# Reading the interface of a minibinder against a DUF1858 protein

An arginine, long and positively charged, marked one edge of this site on the DUF1858 domain-containing protein from Schleiferilactobacillus. Beside it lay a largely hydrophobic patch, bordered by a lysine and another arginine. All structures and binding effects described here were predicted by computation, and none was measured.

Target sequence: MIQIKATTPVYDLVHAHPDIVGIMVDIGFTRIADPAVLNTVGHFVDLRKGARLMQISLAKVKQDFAKAGYEVVDNDQ

Starting minibinder, 68 residues: SDYKELGKGLLEVFSEADSMEEVKEKLAKILIDYPEYKDIQENVMSMTSDQVLKVSAMLLLEFKRRTQ

In the starting model, binder helix 4 ran past that first arginine, R31, and on to target V37 and T40. Helix 1 and the following loop met target V41, F44, K49 and R52. Each design below was made from, and compared with, the best one so far, called the template.

## 1. S15D

Predicted binding was essentially unchanged by S15D, and the mutation was not kept. The serine, in binder helix 1, had only grazed target K49. Aspartate made a backbone hydrogen bond to that lysine but no salt bridge, so the added charge apparently found little use.

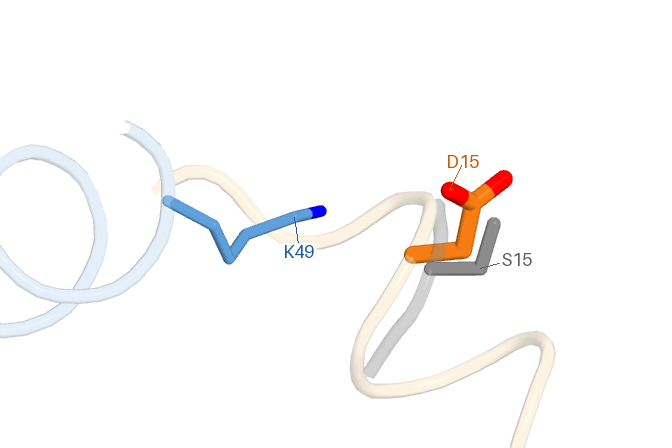
S15D beside target K49, with the old side chain in gray, the new one in orange and target residues in blue. Each close-up shows one of several predicted models, with close polar atoms joined by dashes; the text counts only contacts that most of the models share.

## 2. K54D

K54D ranked far higher and became the template. The lysine in binder helix 4 had held a positive charge close to target R31, whereas aspartate packed against the arginine and formed a salt bridge. Turning repulsion into attraction probably outweighed both the new proximity to negatively charged target D34 and some lost packing by binder M20 and A57. Binder F14 also gained a backbone hydrogen bond to target K49.

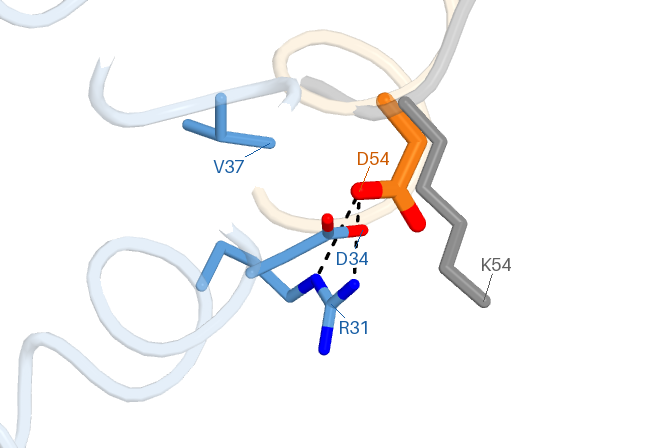
K54D with target R31, D34 and V37.

## 3. F14T/A17S/D18E

This combination was predicted to bind far more weakly and was dropped. In helix 1, binder F14 had rested on target V41 and V45, while the smaller threonine hardly reached the surface. In the loop, S17 made its backbone hydrogen bond to target R52 instead of K49, and E18 preserved the salt bridge to R52. Losing the aromatic packing was a plausible cause, though the mutations were not tested separately.

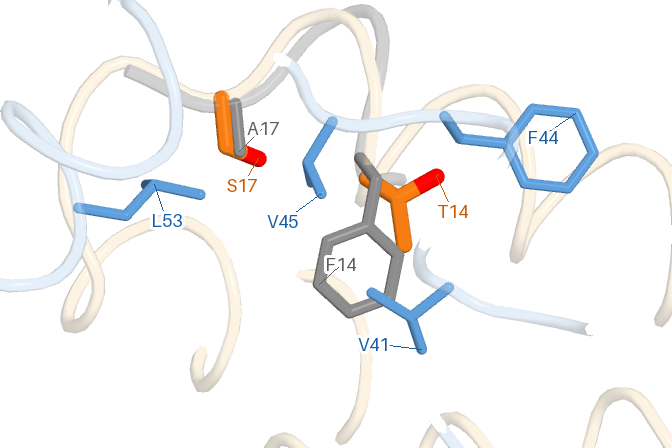
F14T and A17S with target V41, F44, V45 and L53.

## 4. A57R

A57R came out far behind in the prediction, so the template stood. The alanine in binder helix 4 had tucked its methyl group against target V37. With arginine there, the binder could not be placed reliably, leaving no new contacts to inspect. A long, charged side chain may have been hard to fit where the helix lay so close to the target.

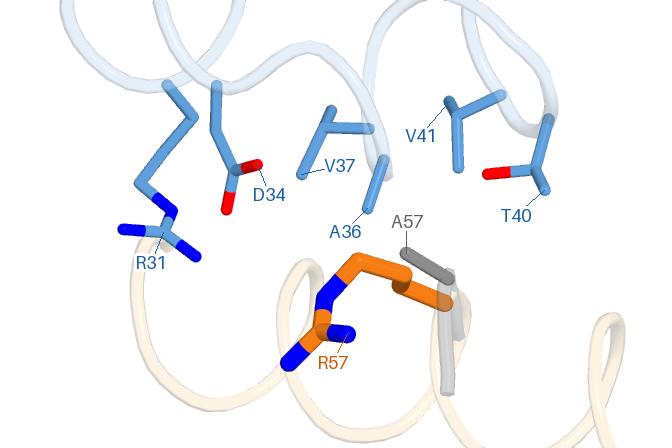
A57R among target R31, D34, A36, V37, T40 and V41.

## 5. L53E

Binder L53E was predicted to destabilize the complex greatly and was not retained. This helix 4 leucine had lain against target R31, and the glutamate variant gave no dependable binding arrangement. Although an acid can pair with arginine, the result suggested that this position needed a nonpolar surface, perhaps to cover the arginine's hydrocarbon stem.

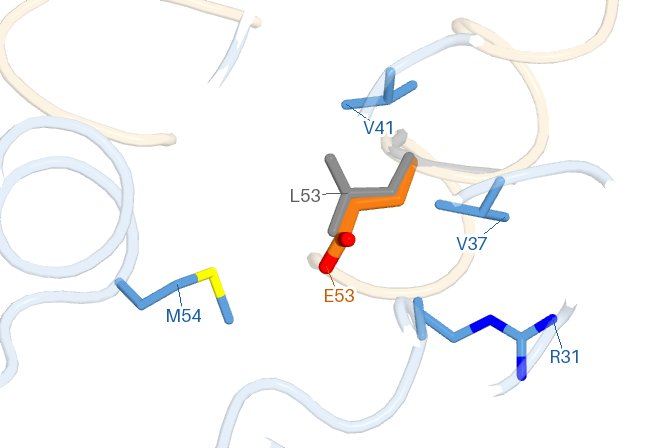
Binder L53E with target R31, V37, V41 and M54.

## 6. L11K/S15D/D50N

Predicted binding improved with L11K/S15D/D50N, and all three entered the template. In helix 1, K11 packed against target F44 as leucine had, presumably through its methylene groups, while D15 only brushed target K49. In helix 4, N50 stayed against target R31 and added a hydrogen bond to T30.

Elsewhere, binder F14 and L60 picked up target F44, and binder V23 reached target L53. The new hydrogen bond and broader packing may both have helped, but no single mutation could be credited.

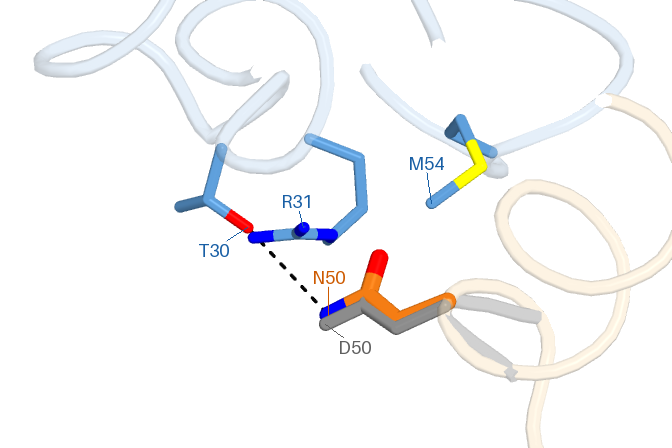
D50N with target T30, R31 and M54.

## 7. N50W

N50W ranked far lower, and asparagine stayed. Tryptophan kept the hydrogen bond to target T30 and packed against both T30 and R31, so the local contacts did not explain the drop. Binder F14 lost its backbone hydrogen bond to target K49, which hinted that the bulky ring disturbed the fit elsewhere.

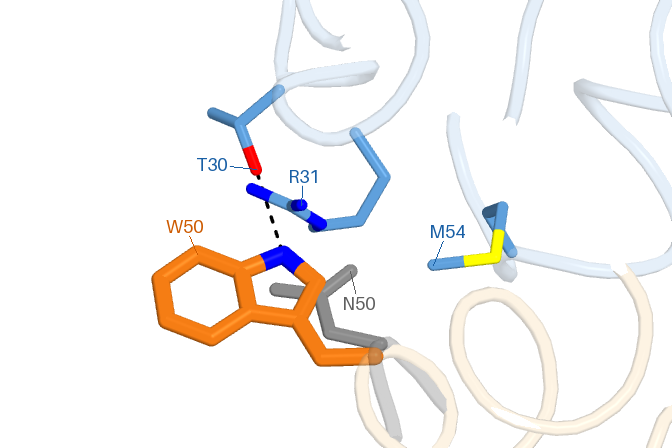
N50W beside target T30, R31 and M54.

## 8. F14W/D18N/A57R

Together, these mutations sharply reduced predicted binding and were set aside. Binder W14 retained much of the phenylalanine's packing but missed target F44, and neutral N18 gave up the loop's salt bridge to target K49. Binder R57 paired with target D34, yet also brought its positive charge near R31. Since A57R had fared badly alone, it was a reasonable suspect, though the others could have contributed.

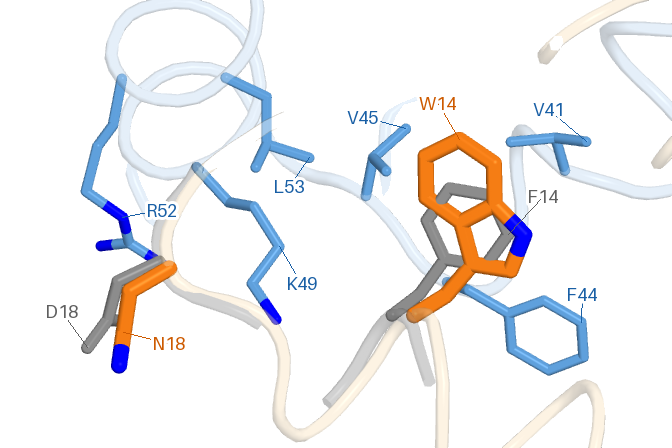
F14W and D18N with target V41, F44, V45, K49, R52 and L53.

## 9. S19T/A57L/K64A

The prediction put S19T/A57L/K64A far behind the template, which was kept. Binder S19 in the loop and K64 in helix 4 had made only glancing contact with target L53 and N39, respectively, whereas A57 had sat against target V37. No trustworthy model of the new complex emerged. Crowding by leucine at 57 would fit the arginine results, but remained an inference.

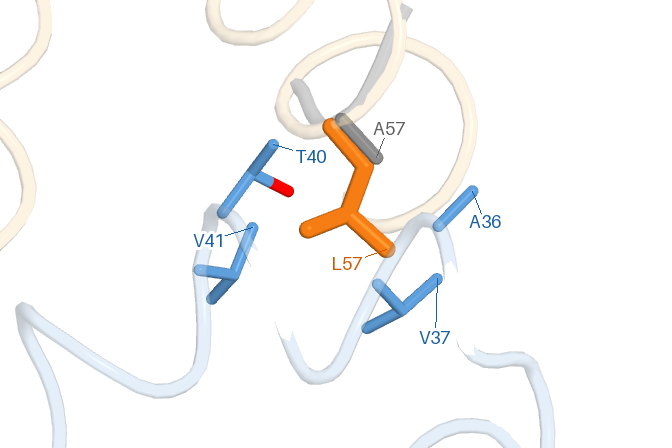
A57L laid onto the template's pose, with target A36, V37, T40 and V41.

## 10. F14L/N50H/D54L

This design was predicted to bind much more weakly and went no further. Binder L14 lost the phenylalanine's hydrophobic contacts, H50 lost the hydrogen bond to target T30, and L54 traded the salt bridge with target R31 for packing against V41. The binder shifted, bringing its D15 into a salt bridge with target K49 but its K11 near that same positive charge. Several anchors changed at once, so the cost could not be divided among them.

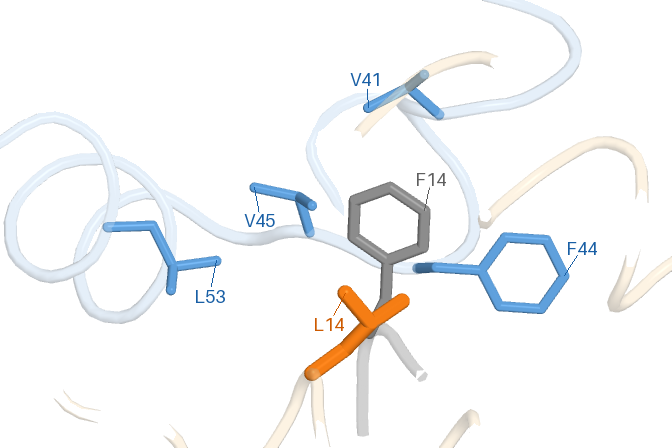
F14L with target V41, F44, V45 and L53.

## 11. A57V

A57V ranked lower, leaving alanine in place. Valine touched target A36 as well as V37, and some contacts appeared elsewhere, including a salt bridge from binder D15 to target K49. However, binder F14 and A17 lost their backbone hydrogen bonds to K49. Even modest extra bulk at 57 seemed to change how the binder sat.

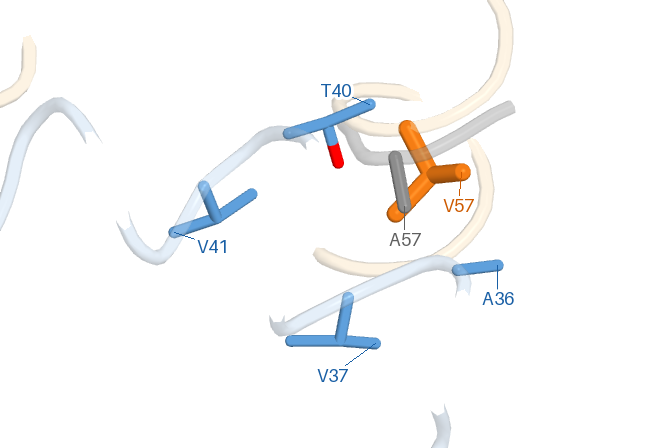
A57V against target A36, V37, T40 and V41.

## 12. D54S

Predicted binding was greatly reduced by D54S, so aspartate was retained. Serine still hydrogen-bonded to target R31 and removed the like-charge pairing with target D34, but it could not form a salt bridge. This single mutation suggested that the negative charge at binder 54 mattered, and that polarity alone was a poor substitute.

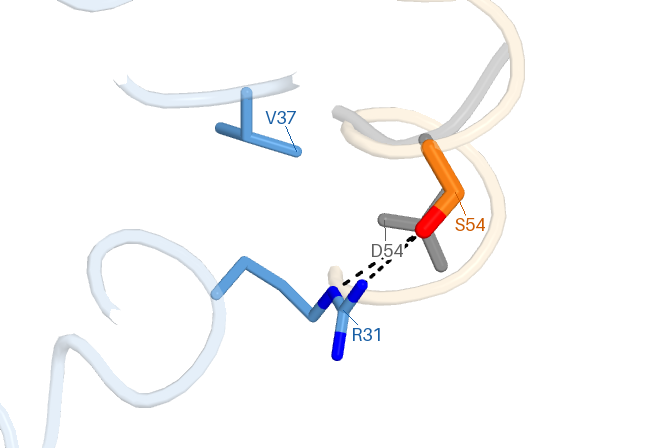
D54S with target R31 and V37.

## 13. S49A/Q51K/L53F

These helix 4 mutations ranked about level with the template and were not adopted. Binder A49 lay against target M54 as serine had, and neither residue at 51 held a lasting contact. Binder F53 kept target R31 and also reached target V41, L53 and M54, while binder N50 lost its hydrogen bond to target T30. A larger hydrophobe thus appeared tolerable in this combination, although its extra contacts brought no net gain.

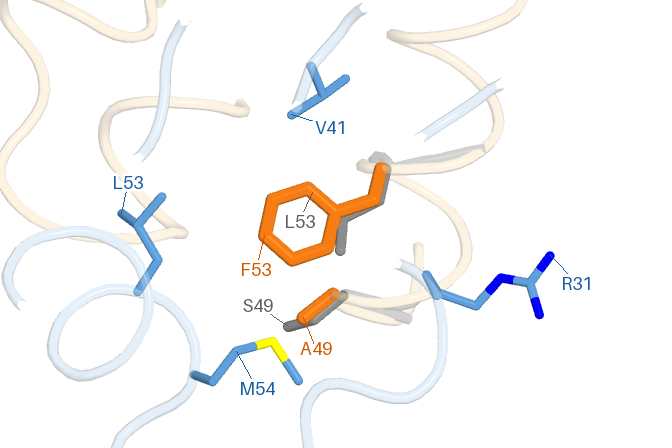
Binder L53F and S49A with target R31, V41, L53 and M54.

## 14. D54K

D54K, a return to the starting residue, was predicted to destabilize the complex severely and was rejected. The salt bridge to target R31 disappeared, lysine found no consistent partner, and binder N50 lost its hydrogen bond to target T30. Binder M20 and A57 regained some packing, which apparently could not make up for the missing charge pair.

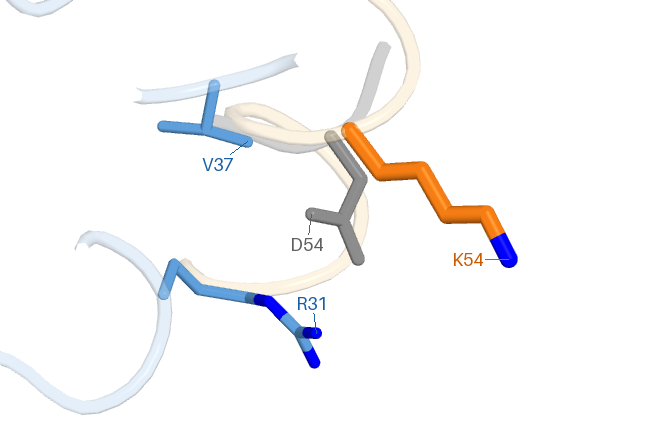
D54K beside target R31 and V37.

## 15. F14V/D18S/S56V

F14V/D18S/S56V came out behind in the prediction, and the template was unchanged. Binder V14 still packed against target F44 but no longer against V41, V45 or L53. In the loop, S18 lost the salt bridge to target K49, although binder D15 formed one instead. Position 56 in helix 4 skimmed target V41 either way. Thinner hydrophobic coverage was a likely contributor, though this design did not isolate it.

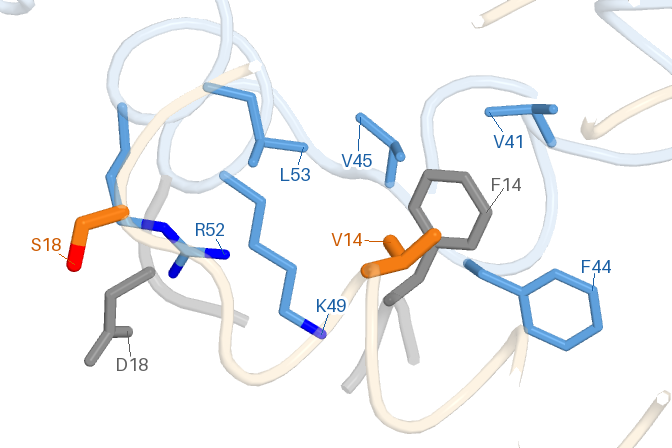
F14V and D18S with target V41, F44, V45, K49, R52 and L53.

## 16. N50T

With N50T, the binder was predicted to bind more weakly, so asparagine remained. Threonine stayed against target R31 but made no hydrogen bond to T30. Binder S49 also parted from target M54, and binder F14 lost its backbone bond to target K49. Since tryptophan had kept the T30 bond and still ranked far lower, asparagine's advantage probably involved shape as well as hydrogen bonding.

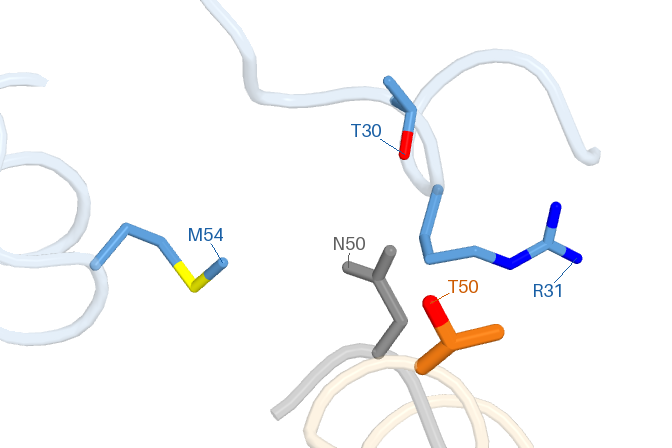
N50T with target T30, R31 and M54.

## 17. F63V

F63V ranked higher and was carried forward. Neither phenylalanine nor valine at this helix 4 position made sustained contact with the target, so direct contacts did not explain the gain. An effect on the binder's own helix packing was possible but untested.

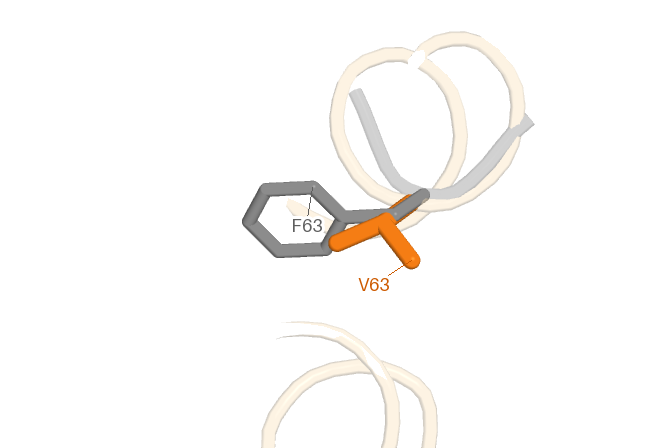
F63V, with no target residue close enough to be drawn.

## What the predictions favored

Design 17 was the best overall. It carried L11K/S15D/D50N/K54D/F63V, ranked far higher than the start and had a confidently predicted interface.

Final sequence: SDYKELGKGLKEVFDEADSMEEVKEKLAKILIDYPEYKDIQENVMSMTSNQVLDVSAMLLLEVKRRTQ

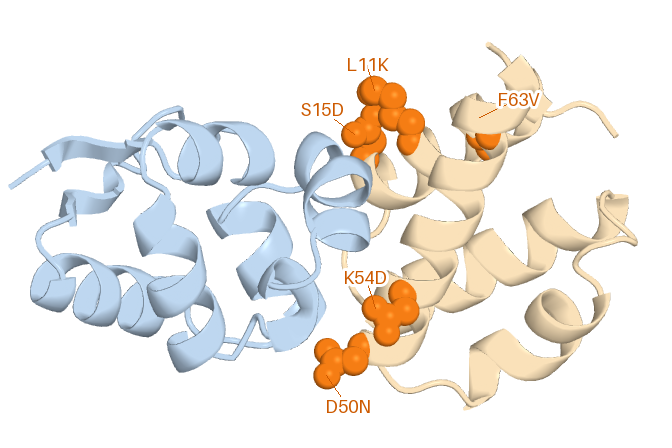
The whole final complex, with the target in pale blue, the binder in pale orange and side chains that differ from the start as orange spheres.

The clearest preferences surrounded target R31. The predictions favored aspartate at binder 54 for a salt bridge, a hydrophobic residue at binder 53 to lie against the arginine, and a compact asparagine at 50 within reach of target T30. Farther along helix 4, they favored alanine at 57 against target V37. Binder L60 covered target T40, V41 and F44, and binder L61 also met T40, though neither leucine was varied.

On helix 1, binder F14 packed against target V41, F44 and L53. Every design that replaced it ranked lower, always with other mutations present. Nearby, binder F14 and A17 made backbone hydrogen bonds to target K49, and binder D18 paired with target R52.

By these predictions, a binder for this site should cover the hydrophobic patch with phenylalanine and leucines and offer acids to the basic residues around it. It should avoid a neutral or positive residue at 54, an acid at 53, anything larger than alanine at 57, a bulky or beta-branched residue at 50, and probably a smaller side chain at 14.